# Sequence changes in a minibinder against a Campylobacterales phosphoribohydrolase

The target is cytokinin riboside 5'-monophosphate phosphoribohydrolase from Campylobacterales.

Target sequence: MNVAIYCGSSFGNNEIYKTKTIELAQKLALNNIKIVYGGSKQGLMGIISNESLKLNNSVTGVITYDLVNKELENTDITKIYKVDSMKERKAKMEELSDAFIALPGAYGTLEEIIDVIASAQIGYHSKPCAFINIDGYYNKLIEFFYSCAANGFMDKRFIDMLIVSDDIDEIIEKIKTYKAPKPKWEK

Starting minibinder, 68 residues: MSEEERLYEKYKKSPALSRVFASWDEAEVLALTDEEFDAYVAARLPDLTLEWRILLLVKARRVREEKQ

Backbone model:
Amino acid sequence: MNVAIYCGSSFGNNEIYKTKTIELAQKLALNNIKIVYGGSKQGLMGIISNESLKLNNSVTGVITYDLVNKELENTDITKIYKVDSMKERKAKMEELSDAFIALPGAYGTLEEIIDVIASAQIGYHSKPCAFINIDGYYNKLIEFFYSCAANGFMDKRFIDMLIVSDDIDEIIEKIKTYKAPKPKWEK
Amino acid sequence: MSEEERLYEKYKKSPALSRVFASWDEAEVLALTDEEFDAYVAARLPDLTLEWRILLLVKARRVREEKQ
Repeated sequence: MNVAIYCGSSFGNNEIYKTKTIELAQKLALNNIKIVYGGSKQGLMGIISNESLKLNNSVTGVITYDLVNKELENTDITKIYKVDSMKERKAKMEELSDAFIALPGAYGTLEEIIDVIASAQIGYHSKPCAFINIDGYYNKLIEFFYSCAANGFMDKRFIDMLIVSDDIDEIIEKIKTYKAPKPKWEK
Repeated sequence: MSEEERLYEKYKKSPALSRVFASWDEAEVLALTDEEFDAYVAARLPDLTLEWRILLLVKARRVREEKQ
């Protein structure tokens, strides 16, 4: 099983983001879950990749040639896919992965996790999408999704399908037992 | 069954657990007491969670028993 990890190129302002990222790497390794990520050595990406490698887990990176040329590539990982664009990077990470996990992050992380959520909604895949909700980091985002449903812009089942927890054991268990809802245009 | 034993039974077949343990010199590791082994692990992998440290310790005990 391969899981895409979406996270930022920074550490955030609290040690808990780093500590939880280390825990994620350790739990994924114990469960024989391989990692697919953005291929960078920066921030939380550097932490998840390096900790996973210390535990002899498989780490696959997908990085653009632009970021390689800026010397941001993590060259120590198990396998590297180099692609021409951020669009191709997202598509390759989705292709390689059986599930998707977002650590705390901003626009880049959100854009990546929302892209695979939207694909799940319309039935392009049936793969689980999860948020590691460290200290309620994603609470306001999830509240906004429910506001979208309350205002008639989507069915609540496409929010209920999301795995949202600060407990990594719960996230892994829910990924393993995941059942996708009916797609948007099925009755 | 103890909590340590339940934890080990859950993860004893983990390829990552086996590979981490196998990365060390077996003769050196098997000669250590439990306390010495825990310190050996902490020196090499200082960021391990308690769960990982317990799993490695139980594995070391089992391998010692199998070799006797």

All structures and effects on binding described here are computed predictions, and none has been measured.

1. The first candidate carries E51W, and predicted affinity falls sharply. The binder's Glu51, in helix 5, forms a salt bridge with target Lys27 and rests against target Leu30. With tryptophan there, the binder cannot be placed reliably on the target. Losing the charge pair and having to fit a bulky ring are both plausible causes. The starting sequence remains the working design.

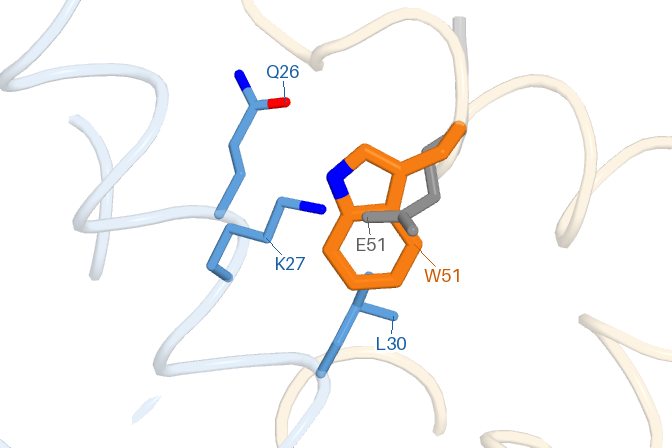
E51W laid onto the earlier design's pose near target Gln26, Lys27 and Leu30, with the old side chain gray, the new one orange and target residues blue. Dashes in these pictures mark polar contacts in a single prediction; some don't hold up in repeat predictions, and the text doesn't count them.

2. With L48F, the candidate underperforms the working design in silico. The binder's Leu48 lies in a loop and only grazes target Gln26 and Leu55, yet phenylalanine leaves the binding mode uncertain. Such light contact does little to explain the loss. Leucine may help shape the loop, whose flanking residues, Asp47 and Thr49, both hydrogen bond to target Gln26.

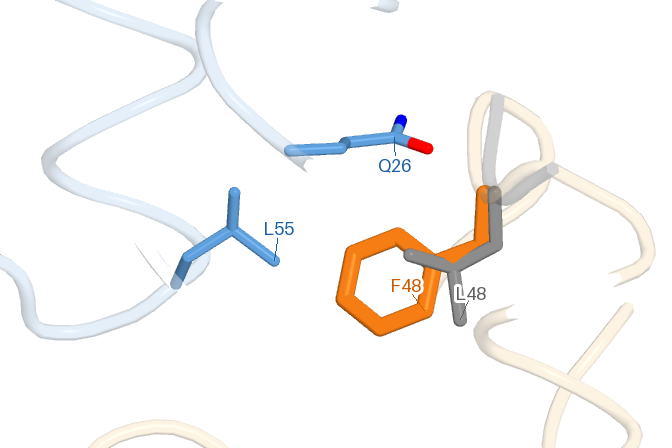
L48F beside target Gln26 and Leu55.

3. L48H puts histidine at the same position, and predicted affinity is again lower. Leucine's glancing contact with target Gln26 and Leu55 gives way to a poorly defined complex. Histidine and phenylalanine differ in polarity but share a flat ring, which may fit this spot less well than a branched aliphatic side chain. Leucine stays.

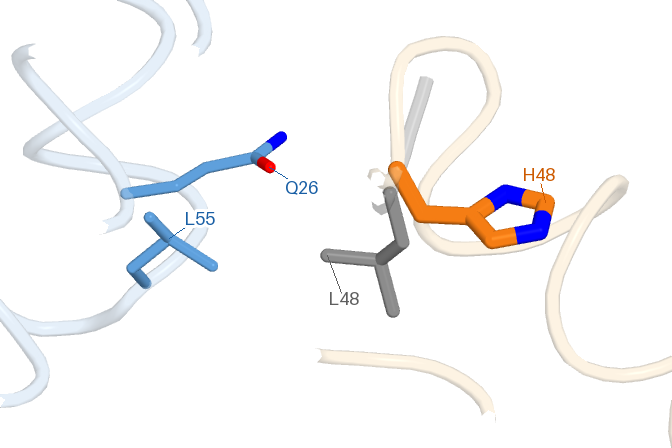
L48H with target Gln26 and Leu55.

4. The change L55V, in the binder's helix 5, leaves predicted affinity about the same. The binder's Leu55 leans on target Leu30, whereas the shorter valine makes no lasting target contact. Elsewhere, binder Ser14 picks up a hydrogen bond to the backbone of target Ala29. These effects may offset each other, or the leucine contact may simply matter little. The change is not carried forward.

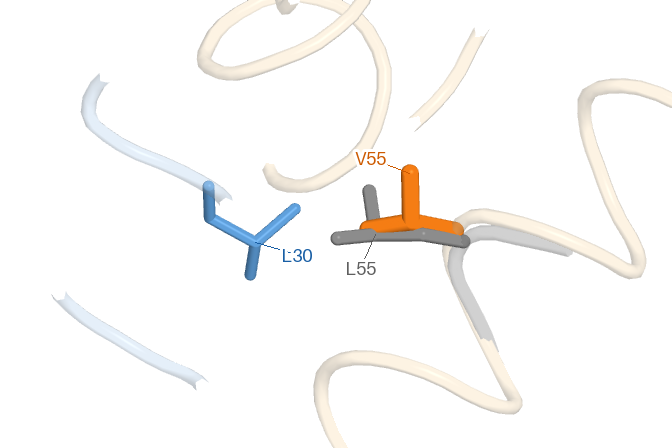
The binder's L55V next to target Leu30.

5. P15E and A16S together, both in helix 2, give a large predicted loss. In the working design, Pro15 sits against target Asn32 and Ala16 against target Ala29, but the candidate has no dependable docking geometry to compare. Proline restrains the start of a helix and alanine favors helical structure, so the pair may loosen this segment. Neither change can be blamed individually, and the pair is dropped.

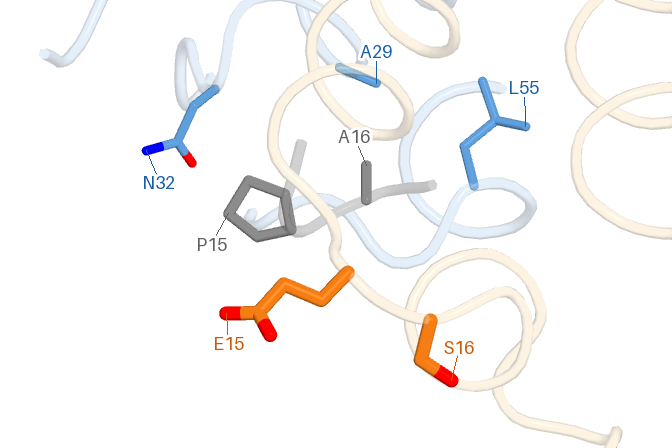
P15E and A16S laid onto the earlier design's pose, with target Ala29, Asn32 and Leu55.

6. Pairing A16S with R19N raises predicted affinity. Binder Ser16 keeps alanine's contact with target Ala29 and adds a hydrogen bond to the backbone of target Leu55. Binder Asn19 lies against target Asn56 as arginine did, but the hydrogen bond to that residue's backbone is replaced by one from the binder's own backbone. Binder Glu51 is also no longer close to the like charge of target Asp169. A small hydroxyl that adds a bond without crowding is an attractive explanation, although the two changes are not separated here. Both enter the working design.

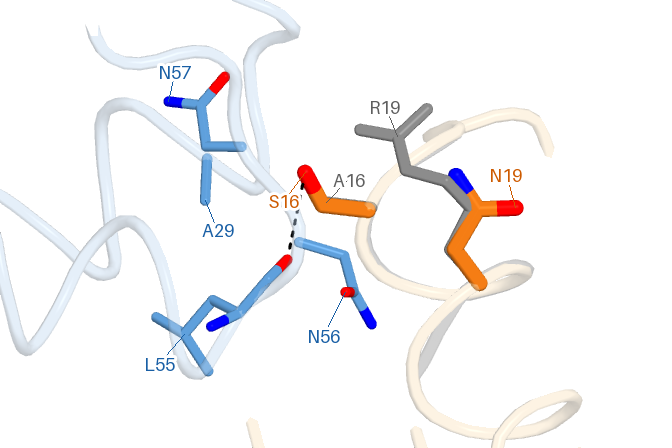
A16S and R19N with target Ala29, Leu55, Asn56 and Asn57.

7. Next comes L48Q, and the modelled interface deteriorates badly. The binder's leucine only brushes target Gln26 and Leu55, but with glutamine no convincing complex emerges. A flexible polar side chain has now lost ground, as both rings did. This suggests that the loop needs leucine's combination of shape and hydrophobicity, perhaps for its own structure.

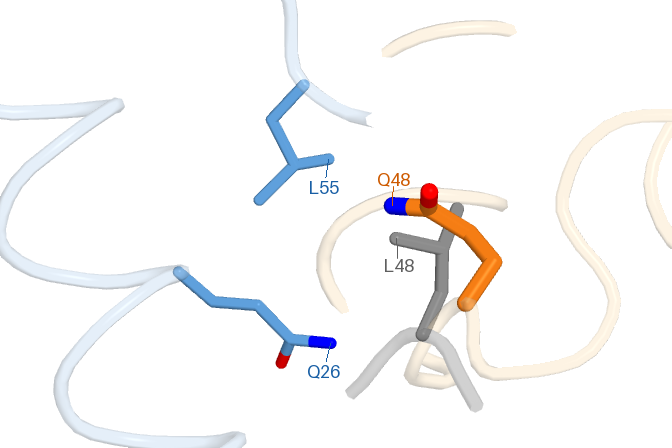
L48Q near target Gln26 and Leu55.

8. For the candidate combining S14F and S16Y, predicted affinity is far lower. Binder Ser14, in the loop before helix 2, touches target Leu30 and hydrogen bonds to its backbone, while binder Ser16 contacts target Ala29 and bonds to the backbone of target Leu55. With both replaced, the binder's position becomes uncertain. The serines approach the target's main chain closely, so aromatic rings probably lack room, though either one could be responsible. Both serines are retained.

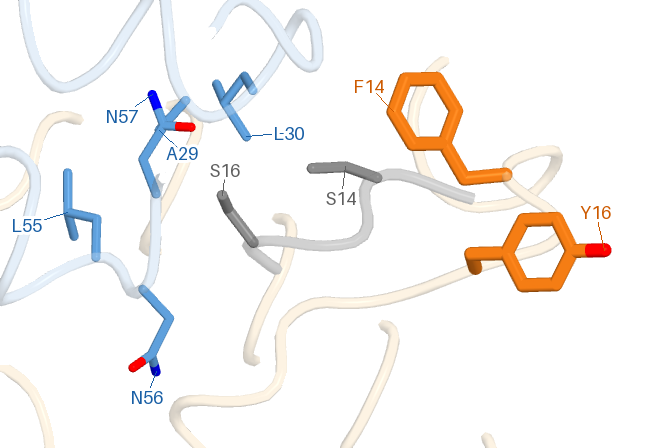
S14F and S16Y laid onto the earlier design's pose, with target Ala29, Leu30, Leu55, Asn56 and Asn57.

9. D47Y brings a large predicted loss and is set aside. The binder's loop residue Asp47 hydrogen bonds through its backbone to target Gln26, and its carboxylate lies near the like charge of target Glu51. Tyrosine removes that charge and could in principle keep the backbone bond, yet the candidate finds no well-defined seat on the target. Its bulk may cost more than any relief of repulsion returns.

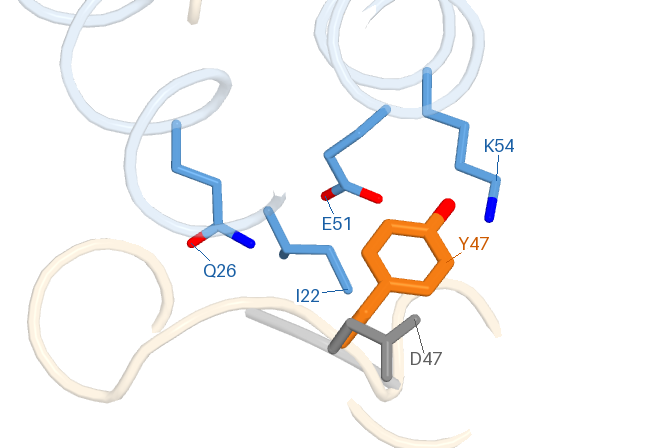
D47Y laid onto the earlier design's pose, with target Ile22, Gln26, Glu51 and Lys54.

10. When E4Q accompanies P15E, predicted affinity falls steeply. Binder Glu4, in helix 1, has no persistent contact with the target, while binder Pro15 rests on target Asn32. The new complex is too uncertain for its contacts to be read. Position 15 is the more obvious suspect because it lies in the interface, but an indirect effect of E4Q cannot be excluded. The working design is unchanged.

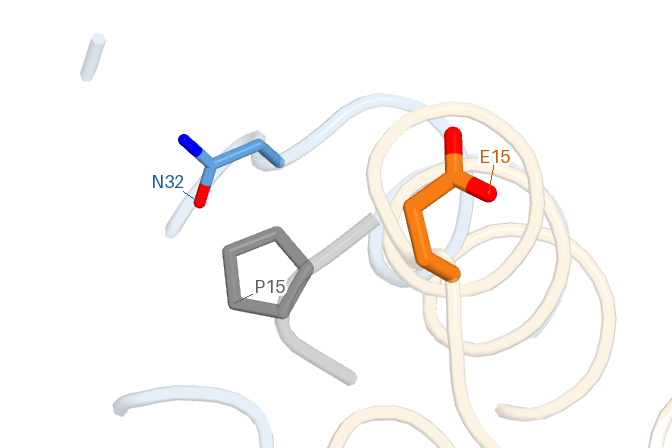
P15E laid onto the earlier design's pose beside target Asn32.

11. The candidate with P15S and W52K underperforms in silico by a wide margin. Along with the proline that meets target Asn32, it gives up binder Trp52 in helix 5, which lies against target Gln26, Leu30 and Leu55 and hydrogen bonds to the Gln26 backbone. No reliable binding mode remains. Lysine is probably a poor substitute for a broad ring on this leucine patch, although the serine may contribute to the loss too.

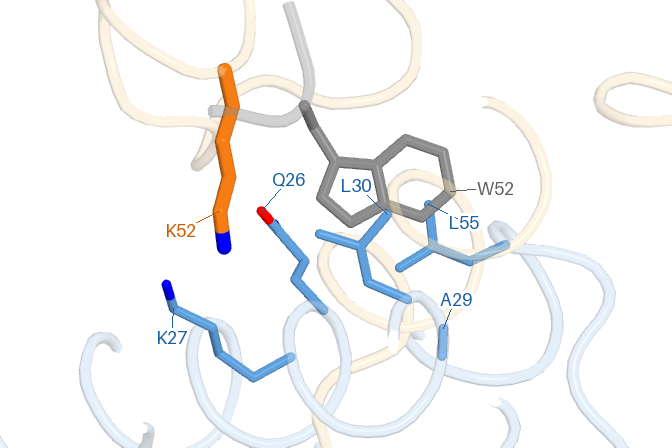
W52K laid onto the earlier design's pose, with target Gln26, Lys27, Ala29, Leu30 and Leu55.

12. With K13G and N19R, the modelled interface improves. Back at binder position 19, arginine keeps the packing and backbone hydrogen bond that asparagine made with target Asn56, and also bonds to that residue's main chain. Neither lysine nor glycine at binder position 13 makes steady target contact, though glycine may let the loop adopt a more comfortable conformation. The gain belongs to the pair, and the working design now carries Gly13, Ser16 and Arg19.

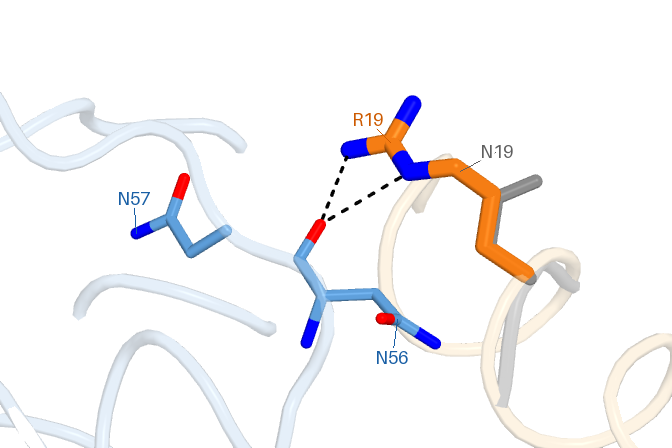
N19R with target Asn56 and Asn57.

13. Combining P15E with W52Q makes predicted affinity much lower. The working design has Pro15 against target Asn32 and Trp52 spanning target Gln26, Leu30 and Leu55, whereas this candidate cannot be positioned with any assurance. Glutamine can donate a hydrogen bond, as the indole does, but offers far less nonpolar surface. That may account for the loss, though this pair alone cannot establish it.

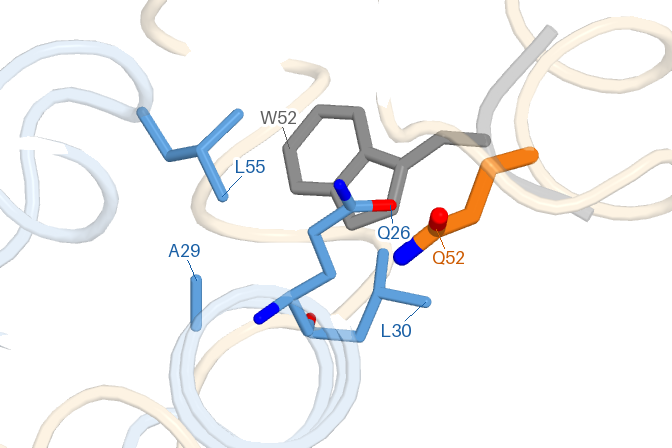
W52Q laid onto the earlier design's pose, with target Gln26, Ala29, Leu30 and Leu55.

14. W52Q on its own also produces a large predicted loss. Without the tryptophan's contacts to target Gln26, Leu30 and Leu55, the complex is again ill defined, even with binder Pro15 intact. This change is therefore enough to explain the previous result. The likely reason is that the indole covers both target leucines while bonding to the backbone, a combination that neither glutamine nor lysine can readily supply. The binder keeps Trp52.

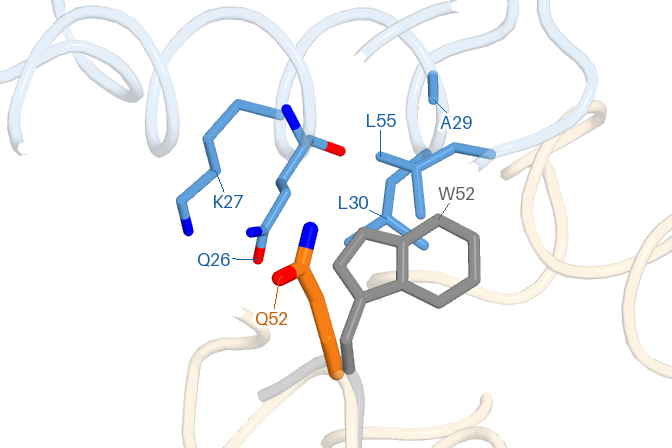
W52Q laid onto the earlier design's pose among target Gln26, Lys27, Ala29, Leu30 and Leu55.

15. After D47S, predicted affinity is essentially unchanged. Like the aspartate in the working design, serine touches target Ile22 and hydrogen bonds through its backbone to target Gln26. It also replaces the like-charge approach to target Glu51 with a hydrogen bond. That looks favorable, so the contacts do not explain the absence of a gain. Set beside the tyrosine result, it suggests that size matters more here than charge. Aspartate is kept.

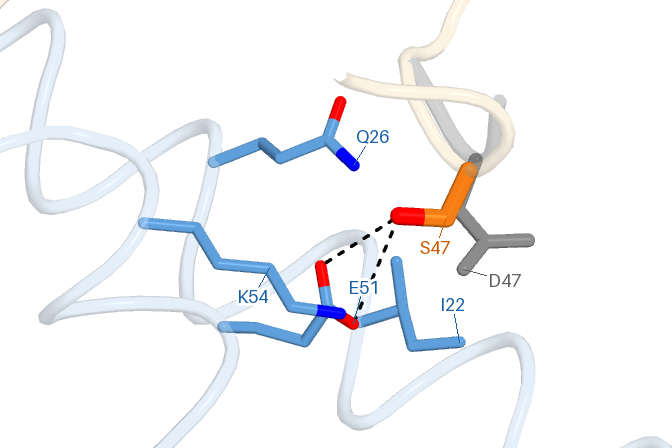
D47S with target Ile22, Gln26, Glu51 and Lys54.

16. Y11V and P15H are made together, and the modelled interface deteriorates severely. Binder Tyr11 reaches from helix 1 to target Leu30, and binder Pro15 meets target Asn32, but the candidate settles into no trustworthy arrangement. Valine may be too short to reach the leucine, and histidine may fit poorly at the start of helix 2. Their shares of the loss cannot be separated, and neither is kept.

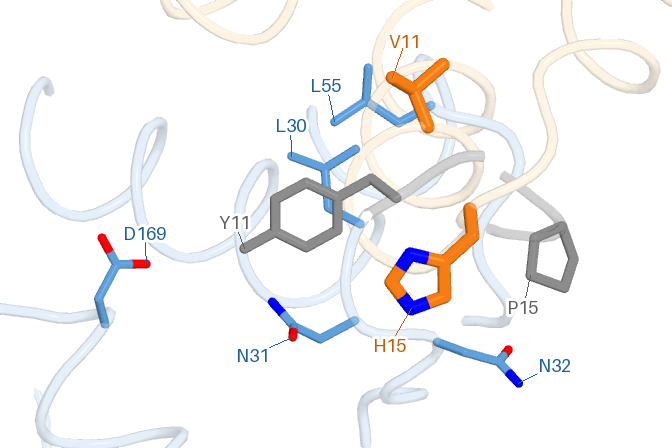
Y11V and P15H laid onto the earlier design's pose, with target Leu30, Asn31, Asn32, Leu55 and Asp169.

17. P15E alone gives a predicted gain and joins the working design. Where proline only rested against target Asn32, binder Glu15 hydrogen bonds to it through its backbone, and binder Gly13 gains a backbone bond to the same residue. Replacing proline frees a backbone NH, which may matter more than the added charge, although serine and histidine were only tried alongside other changes. Context is important: this candidate differs from candidate 5 only in having glycine instead of lysine at position 13. Candidate 10 also had that lysine, and candidate 13 lacked Trp52. A reasonable inference is that glycine lets the loop turn its backbone toward target Asn32 once the proline is gone.

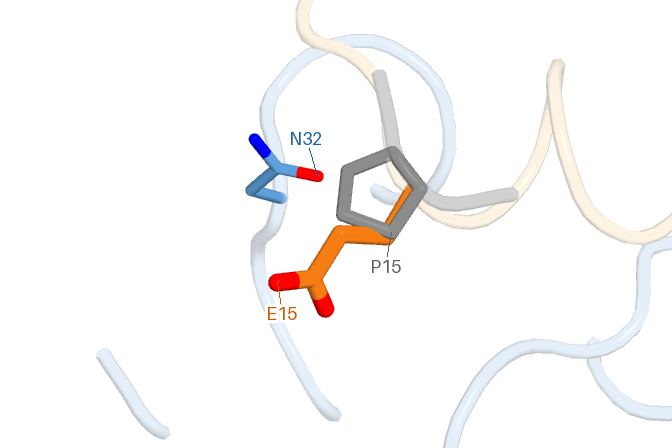
P15E beside target Asn32.

Candidate 17 is the best design overall. It differs from the start by K13G, P15E and A16S, its predicted affinity is far higher, and its interface is modelled with confidence.

Final sequence: MSEEERLYEKYKGSESLSRVFASWDEAEVLALTDEEFDAYVAARLPDLTLEWRILLLVKARRVREEKQ

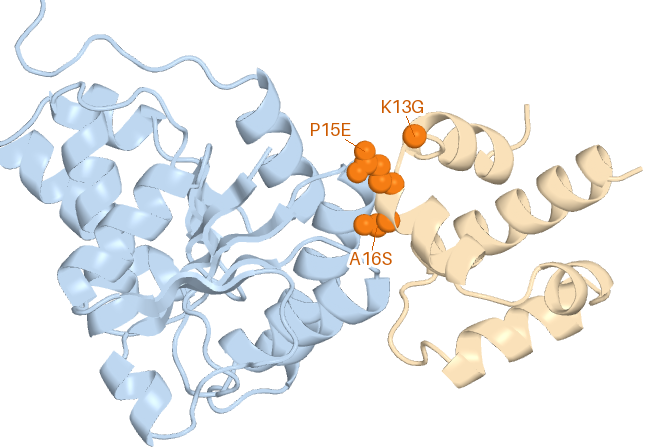
The whole final complex, with the target pale blue, the binder pale orange and the side chains that differ from the start as orange spheres.

Against this target, the predictions favor a compact hydrophobic contact surrounded by hydrogen bonds, many involving main-chain atoms. The clearest requirement is tryptophan at binder position 52, covering target Leu30 and Leu55 and bonding to the backbone of target Gln26. Binder Tyr11 and Val20 add to that packing, though the first was changed only in a pair and the second never. Glutamate is favored over tryptophan at binder position 51, where it pairs with target Lys27. In the preceding binder loop, Asp47 and Thr49 hold target Gln26. Position 47 accepts aspartate or serine, and position 48 does best with leucine despite its slight contact. Binder position 55 tolerates leucine or valine.

Around the start of the binder's helix 2, the predictions favor small residues and an available backbone: Gly13 together with Glu15 to engage target Asn32, and serines at 14 and 16 to reach the main chain of target Ala29 and Leu55. Binder Arg19 extends this network to target Asn56. The changes to avoid are polar replacements for binder Trp52, rings or glutamine at 48, tyrosine at 47, and aromatic side chains at 14 and 16 together. Glutamate at binder position 15 is favored only in the company of Gly13 and an intact Trp52.